# A Minibinder for a Streptomyces Serine/Threonine Protein Kinase

Our target is a serine/threonine protein kinase from Streptomyces, possibly a single domain of it.

Target sequence: MYAFMNNEGRGTHTNPGPSASGDDNVNGNGSGTDDESAVPADYLGTWTGSIPGDQGGSSRKLVIRQGGVGDQVLSLIAEGPLALGATYHCEFTAPLAARPGDGEPVRIGPSTVSVGRPAASCSPGKPTELTLLPDGTLRRAAPGSGESLIYTKSD

Starting binder: QLYYLDGIRVRKGNNYYIVYFRIYYRGRPYMRFRLRIPDNEESGVSSARNAIEVALEVAIEALEERSTSPEAREIIRLLRRRLRRLRQ

Backbone model:
């Protein structure tokens, strides 16, 4: 049971946060979009995709989190077969490149490799675009290349 | 001295590179590698040079996993030397 106490710290409670009264001038005066919340909510979460291959399929896992332009809002884990029973494991992060307009794709800047095993199998990626499709899947595409991958929400 | 690595060849296919090399012992074929290395964007190799590097690393790892013989050690040394030269 959470007592509705007006001071913080006693008993578990929810009332110290930014959810002050509905007339919070900091939030109310800035009303609308927060620069730190530029990723549309329907993109947030964990998405999975796969790539078929002769030596077995490869997996891709995207985690998209809230942030502003320039924040590392995207993490990618890529795994798959290499040769002789070896596999690759690559982890990347990438920033939000621009605030998306209504209905526009979410633009993600170049990625950096945070973990690479083996390192030579993991290369920084070029900018990409994310598009929510009407069926609830996510398309991740590299502009100009024609290549894309469809991801399914897993949370 | 008795083991040597043949020149490394690489061919690019669709979404992969194939890296070939052979180990010889006293002029006779001893061991052959033909390794398909994926070339998927971000999660693959970005060049033929990177494909060769990955192929050498994978071969070294496979030999270390499968054998502790003096012969395997010599071949691993050859592959490591080639890998170091590639990275310079």
């Amino acid at each position: 049971m959470y007592a509705f106490m007006n001071n913080e710290g006693r008993g578990t409670h929810t009332n110290p946060g930014p959810s002050a009264s509905g007339d919070d001038n900091v939030n109310g005066n800035g009303s609308g979009t927060d620069d730190e919340s530029a990723v549309p909510a329907d993109y947030l979460g964990t998405w999975t995709g796969s790539i078929p291959g002769d030596q077995g399929g490869s997996s891709r896992k995207l985690v998209i989190r809230q942030g502003g332009v320039g924040d590392q809002v995207l993490s990618l884990i890529a795994e798959g077969p290499l040769a002789l029973g070896a596999t690759y494991h690559c982890e990347f992060t990438a920033p939000l490149a621009a605030r998306p307009g209504d209905g526009e794709p979410v633009r993600i800047g170049p990625s950096t490799v945070s973990v690479g095993r083996p390192a030579a199998s993991c290369s920084p990626g070029k900018p990409t675009e994310l598009t929510l499709l009407p069926d609830g899947t996510l398309r991740r595409a590299a502009p100009g290349s024609g290549e894309s991958l469809i991801y399914t929400k897993s949370d | 001295q008795l083991y040597y690595l043949d020149g490394i060849r690489v061919r690019k296919g669709n979404n992969y590179y194939i890296v070939y090399f052979r180990i010889y012992y006293r002029g006779r074929p001893y061991m052959r590698f033909r390794l398909r290395i994926p070339d998927n964007e971000e999660s693959g190799v970005s060049s033929a040079r990177n494909a060769i590097e990955v192929a050498l690393e994978v071969a070294i790892e496979a030999l270390e996993e499968r054998s502790t013989s003096p012969e395997a050690r010599e071949i691993i040394r050859l592959l490591r030397r080639r890998l170091r030269r590639l990275r310079q």

Every structure and every binding outcome in this talk was computed; nobody has measured whether any of these proteins bind.

## The loop at Glu42

The first mutant was E42K/A62G. In the parent sequence, Glu42 sat in the loop after strand 4. It packed against the target's Phe92 and Gly125, hydrogen-bonded to its Ser111 and formed a salt bridge with its Arg140. Ala62, on helix 1, packed against the target's Leu84. The double mutant was predicted to bind far worse, so the parent sequence stayed. The model gave no trustworthy placement for either new residue. Lys42 would put a positive charge where the parent had a negative one facing Arg140, a likely part of the problem, though A62G came along with it.

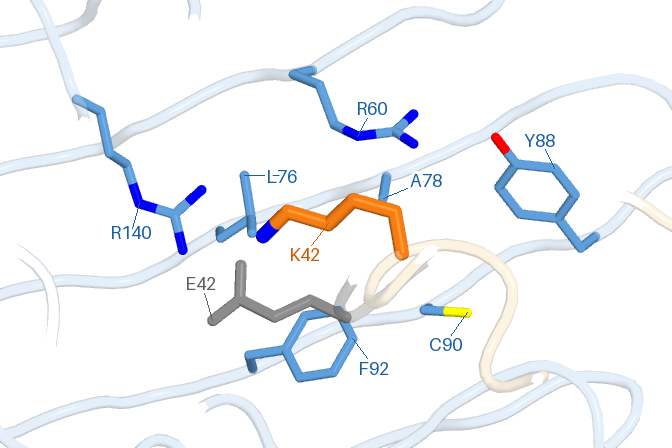
Close-up of E42K laid onto the earlier design's pose, with the old side chain in gray, the new one in orange and the target's Arg60, Leu76, Ala78, Tyr88, Cys90, Phe92 and Arg140 in blue. Here and below, any dashes link polar atoms that lie close in one sampled model; the description keeps to bonds found in a majority of the models.

Next came R36I/E42A. Arg36, on strand 4, made a salt bridge with the target's Asp54, while Glu42 had the contacts just described. This pair, too, was predicted to diminish binding greatly, and it was dropped. Again there was no reliable pose to read. Both substitutions replaced a charged side chain with an uncharged one, so the likely cost was two salt bridges, but the pair can't tell us which mattered more.

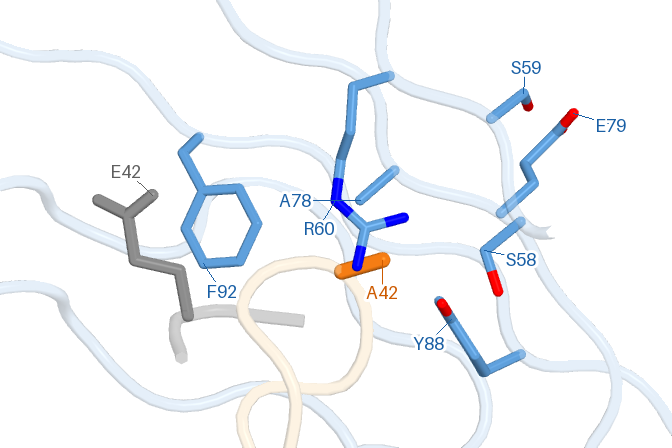
Close-up of E42A laid onto the earlier design's pose, with the target's Ser58, Ser59, Arg60, Ala78, Glu79, Tyr88 and Phe92.

The third mutant was E42N/G44H. Asn42 is close to glutamate in size and still polar, but it carries no charge. Gly44, two residues along the loop, paired backbone to backbone with the target's Ser121. The mutant was predicted to bind worse, and the parent sequence stood. The new contacts could not be placed with confidence. Losing the charge opposite Arg140 is a reasonable suspect; whether His44 also did harm, this mutant cannot say.

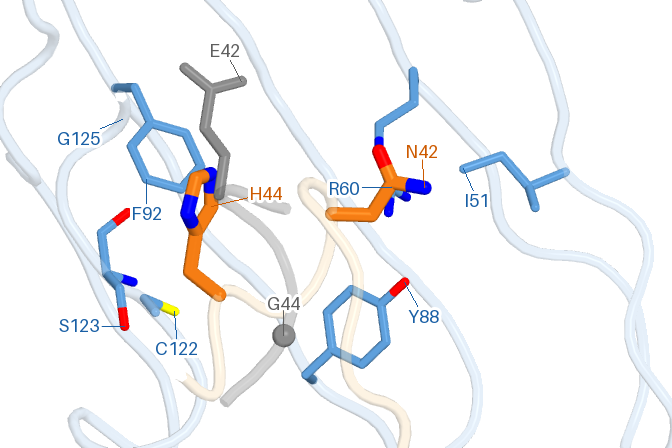
Close-up of E42N and G44H laid onto the earlier design's pose, with the target's Ile51, Arg60, Tyr88, Phe92, Cys122, Ser123 and Gly125.

## Ser43 and its surroundings

S43H/V54L paired a loop substitution with one on helix 1. Ser43 hydrogen-bonded to the target's Arg60 and packed against its Tyr88. Val54 lay against the target's Leu82, Ala120 and Ser121. Together, the substitutions were predicted to diminish binding, and neither was kept. His43 held on to Tyr88 but lost the bond to Arg60, while Leu54 kept all its old neighbors and added the target's Pro118. On contacts alone, that looks like a fair trade, so they don't explain the result.

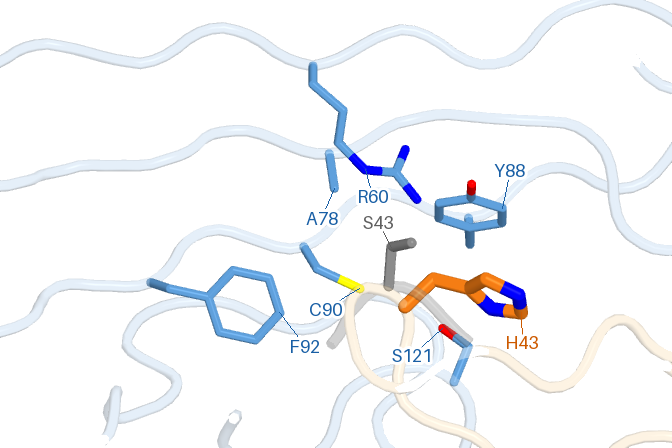
Close-up of S43H, with the target's Arg60, Ala78, Tyr88, Cys90, Phe92 and Ser121.

Then F33Y/V45I. Phe33, on strand 4, only grazed the target's Leu84, and Val45, in the loop, lightly touched Ala120, Ser121 and Ser123. Binding was predicted to be essentially unchanged, so the parent sequence was retained. Tyr33 still only grazed Leu84. Ile45 now packed against Ser121, but the binder's pose shifted and Ser43 lost its hydrogen bond to Arg60. The gain and the loss may simply have offset each other.

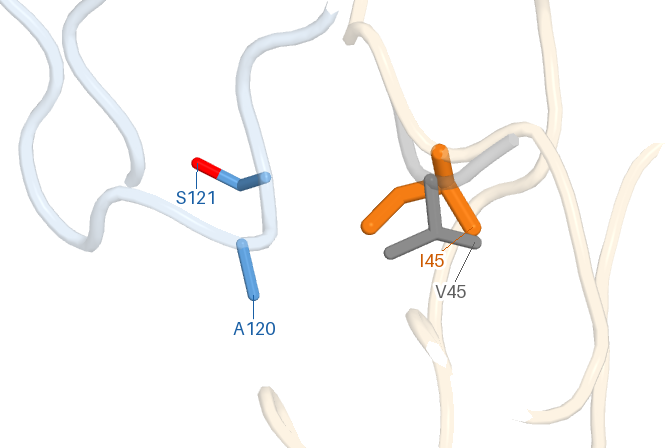
Close-up of V45I, with the target's Ala120 and Ser121.

S43A was a single substitution, so its effect can be read directly. As before, Ser43 touched Arg60 through a hydrogen bond and Tyr88 by packing. The mutant was predicted to bind better, and it became the new parent sequence. Ala43 gave up the bond to Arg60 and kept its packing on Tyr88. The inference is that this spot values a small, nonpolar side chain beside the tyrosine ring more than it values that one polar contact.

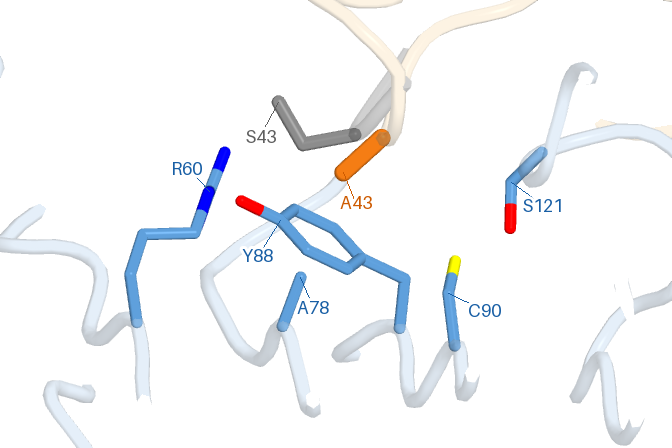
Close-up of S43A, with the old binder laid onto the new pose and the target's Arg60, Ala78, Tyr88, Cys90 and Ser121.

## Strand 4 and the loop beside it

R32W/V45F put two large aromatic residues into the new parent. Arg32, on strand 4, paired backbone to backbone with the target's Ala3 and Met5 and packed against its Phe4. Val45 still made only light contacts with Ala120, Ser121 and Ser123. The mutant was predicted to bind worse and was set aside. Trp32 reproduced every contact Arg32 had made. Phe45 barely reached Ser123, and Glu42 lost a backbone pairing with that same serine. Phe45's bulk may have disturbed the loop, though the Trp32 substitution can't be cleared.

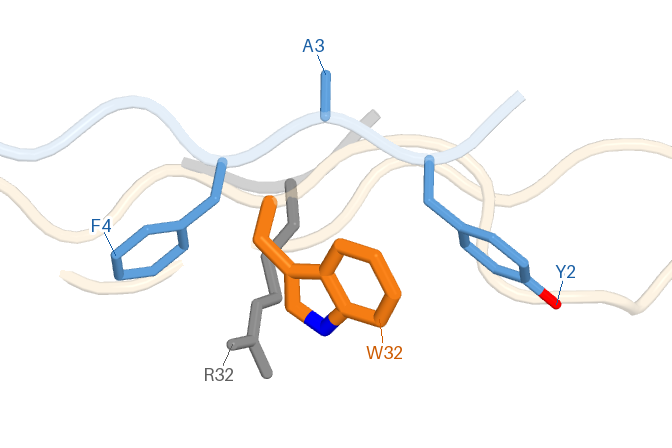
Close-up of R32W, with the target's Tyr2, Ala3 and Phe4.

E42L/S46E came next. In this parent, Glu42 had its original contacts plus the backbone pairing with Ser123; Ser46, further along the loop, barely met Ser123. Binding was predicted to be far worse, and the parent sequence stayed. Leu42 packed against the target's Ser148 instead, and Glu46 made only faint contacts with Ser123, Pro124 and Lys126. Ala43 came away from Tyr88, and Gly44 lost its pairing with Ser121. A greasy side chain cannot replace a charge opposite Arg140, which probably counted heavily here.

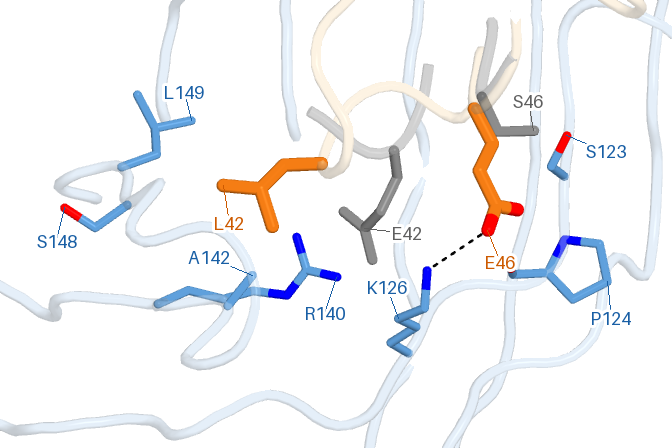
Close-up of E42L and S46E, with the old binder laid onto the new pose and the target's Ser123, Pro124, Lys126, Arg140, Ala142, Ser148 and Leu149.

M31L/E42I joined strand 4 to the same loop position. Met31 packed against the target's Ala3, and Glu42 kept its full set of partners. This mutant was also predicted to bind far worse, and the parent sequence was unchanged. Leu31 had no steady contact. Ile42 packed on Arg140 and Ser148 but could not form a salt bridge. Val45 and Asn50 gained contacts with Ser121 and Ser123, while Tyr30 and Arg32 lost their backbone pairing with Ala3, and Ala43 left Tyr88. The missing charge at 42 is again a likely contributor, alongside the loosened strand.

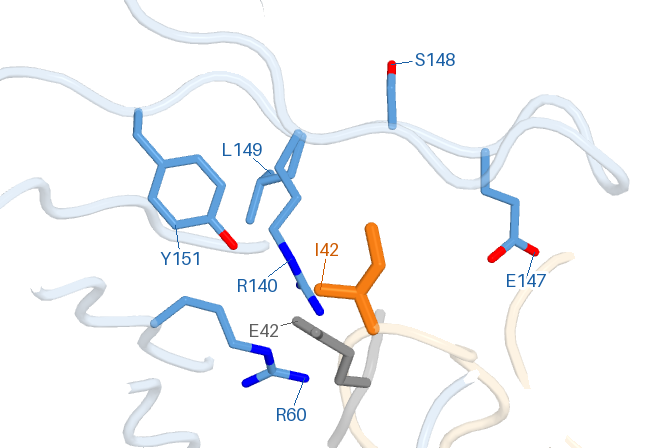
Close-up of E42I, with the old binder laid onto the new pose and the target's Arg60, Arg140, Glu147, Ser148, Leu149 and Tyr151.

## Strand 4 and helix 1

R32E/E57Y reversed a charge on the strand and placed an aromatic residue on helix 1. Arg32 had its backbone pairing with Ala3 and Met5 and its packing on Phe4; Glu57 barely met the target's Pro118. The mutant was predicted to boost binding, and it became the parent sequence. Glu32 lost all steady contact. Tyr57, however, packed against Leu82 and Pro118, and Phe33 now packed against Leu84. The added aromatic contact is the likelier source of the gain, but the two substitutions were never separated at this step.

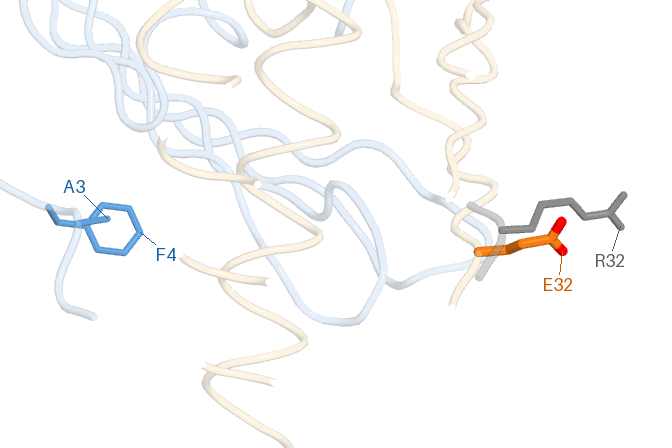
Close-up of R32E, with the target's Ala3 and Phe4.

I18T/R36K followed. Ile18, on strand 3, had no steady contact with the target. Arg36, in this parent's pose, only brushed Leu82 and Ala83. Predicted binding held level, and the substitutions were not carried forward. Thr18 also touched nothing. Lys36 made a salt bridge with Asp54, and its backbone hydrogen-bonded to Asn7, while Gly44's backbone lost its bond to Ser123. One bond lost against two contacts gained fits a result near even, if loosely.

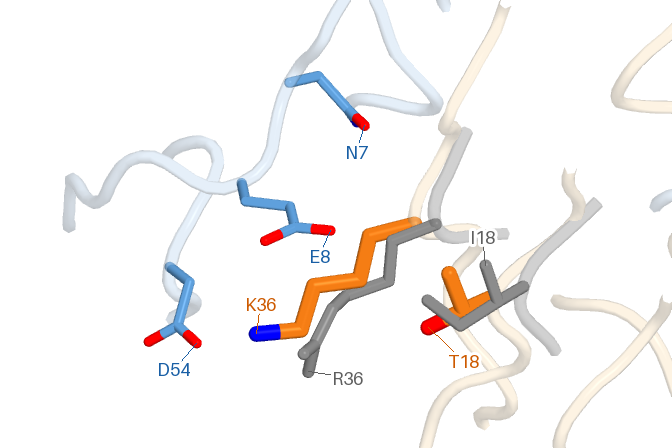
Close-up of R36K and I18T, with the target's Asn7, Glu8 and Asp54.

P38M/V54A changed two residues that both packed on the target's Leu82: Pro38, at the end of strand 4, and Val54, which also covered Ala120 and Ser121. The mutant was predicted to bind worse, so both originals stayed. Met38 found no steady contact, Ala54 only skimmed Ala120 and Ser121, and Glu42 lost its hydrogen bond to Ser111. Less nonpolar cover over Leu82 is the probable reason, with the share of each substitution unknown.

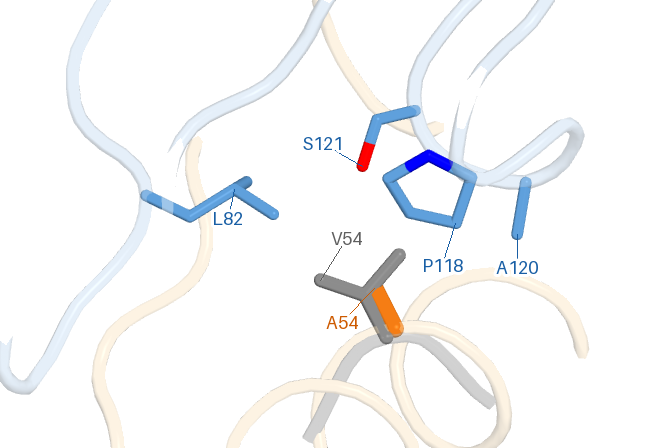
Close-up of V54A, with the target's Leu82, Pro118, Ala120 and Ser121.

## The loop and strand 4 together

E42T/G44W altered the loop at two points. Glu42 had its familiar partners, and Gly44 used its backbone to bond with both Ser121 and Ser123. Binding was predicted to be worse, and the parent sequence held. Thr42 barely touched Glu147. Trp44 gained packing on the target's Pro16, Pro18, Tyr88 and Cys122, but the pose shifted, and Phe33 and Ala43 lost their packing on Leu84 and Tyr88. The new aromatic contacts evidently did not make up for what went missing, perhaps chiefly the charge at 42.

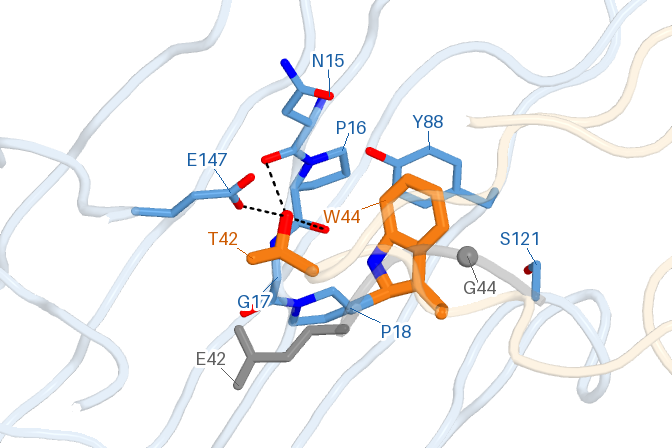
Close-up of G44W and E42T, with the old binder laid onto the new pose and the target's Asn15, Pro16, Gly17, Pro18, Tyr88, Ser121 and Glu147.

R36K was then modelled alone, from a parent in which Arg36 still only brushed Leu82 and Ala83. Predicted binding was about the same, and arginine stayed. This time Lys36 bonded to the backbone of the target's Gly9 and packed against that residue, and its own backbone bonded to Asn7. Phe33 lost its packing on Leu84. Lysine and arginine carry the same charge, which may be why the exchange mattered so little.

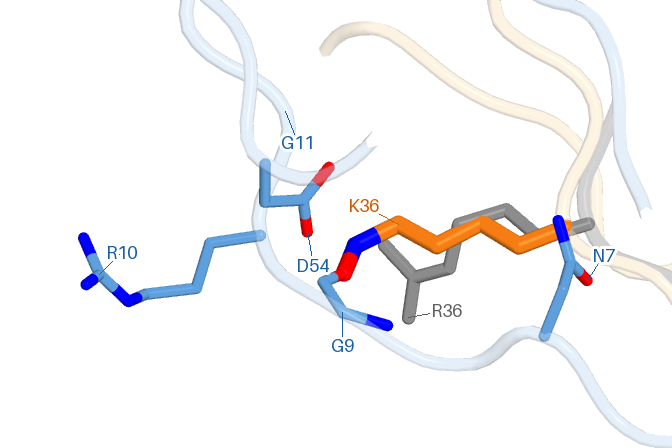
Close-up of R36K, with the target's Asn7, Gly9, Arg10, Gly11 and Asp54.

E32R/V45A returned arginine to position 32 and trimmed the loop. Glu32 had no steady contact, and Val45 only light ones with Ala120, Ser121 and Ser123. The mutant was predicted to bind better and became the parent sequence. Arg32 regained its backbone pairing with Ala3 and Met5 and its packing on Phe4, while Ala45 touched nothing steadily. Arg36 formed its salt bridge with Asp54, and Asn40 bonded to Tyr88. Against that, Phe33 left Leu84, Glu42 lost Ser111 and Gly44's backbone lost Ser123. The restored strand contacts may have helped, but Trp32 had made them too in a weaker mutant, so they can't be the whole story.

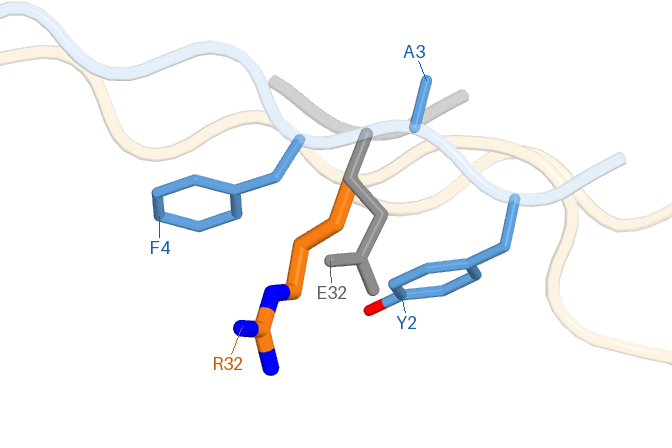
Close-up of E32R, with the target's Tyr2, Ala3 and Phe4.

That last mutant was the best of the series, predicted to bind far better than the starting design. It differs from the start by S43A, V45A and E57Y.

Final binder: QLYYLDGIRVRKGNNYYIVYFRIYYRGRPYMRFRLRIPDNEEAGASSARNAIEVALYVAIEALEERSTSPEAREIIRLLRRRLRRLRQ

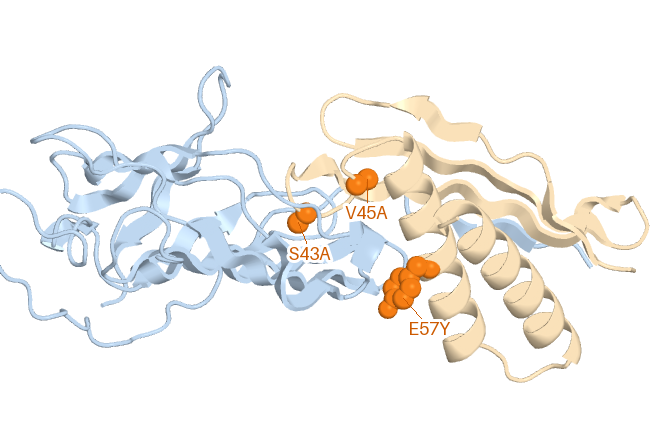
The whole final complex, with the target in pale blue, the binder in pale orange and the side chains that differ from the start as orange spheres.

## What this target wants from a binder

The predictions favor a negative charge at position 42, facing the target's Arg140. Lysine, alanine, asparagine, leucine, isoleucine and threonine all did worse there, though always with a second substitution alongside.

Position 43 favors a small side chain against Tyr88. Alanine's advantage was isolated; histidine's poor showing was not. Gly44 is best left alone, since its backbone pairs with Ser121 and both larger replacements came in weaker mutants, each also lacking Glu42. At position 45, alanine appeared in a better mutant and phenylalanine in a worse one, which hints against bulk.

On helix 1, keep nonpolar side chains over Leu82, Leu84 and Ala120: valine at 54 and 58, alanine at 62. Tyrosine at 57 is a promising addition beside Pro118. Pro38 also covers Leu82 and seems worth keeping.

Along strand 4, preserve the backbone pairing with the target's Ala3 and Met5. Position 36 suits a positive charge near Asp54, and arginine or lysine will serve. Position 32 is less settled: arginine is in the best design, but glutamate also appeared in a mutant that improved on its parent.

One question remains untested. Glu41 lies close to the target's Glu147, and two like charges there may be a weakness.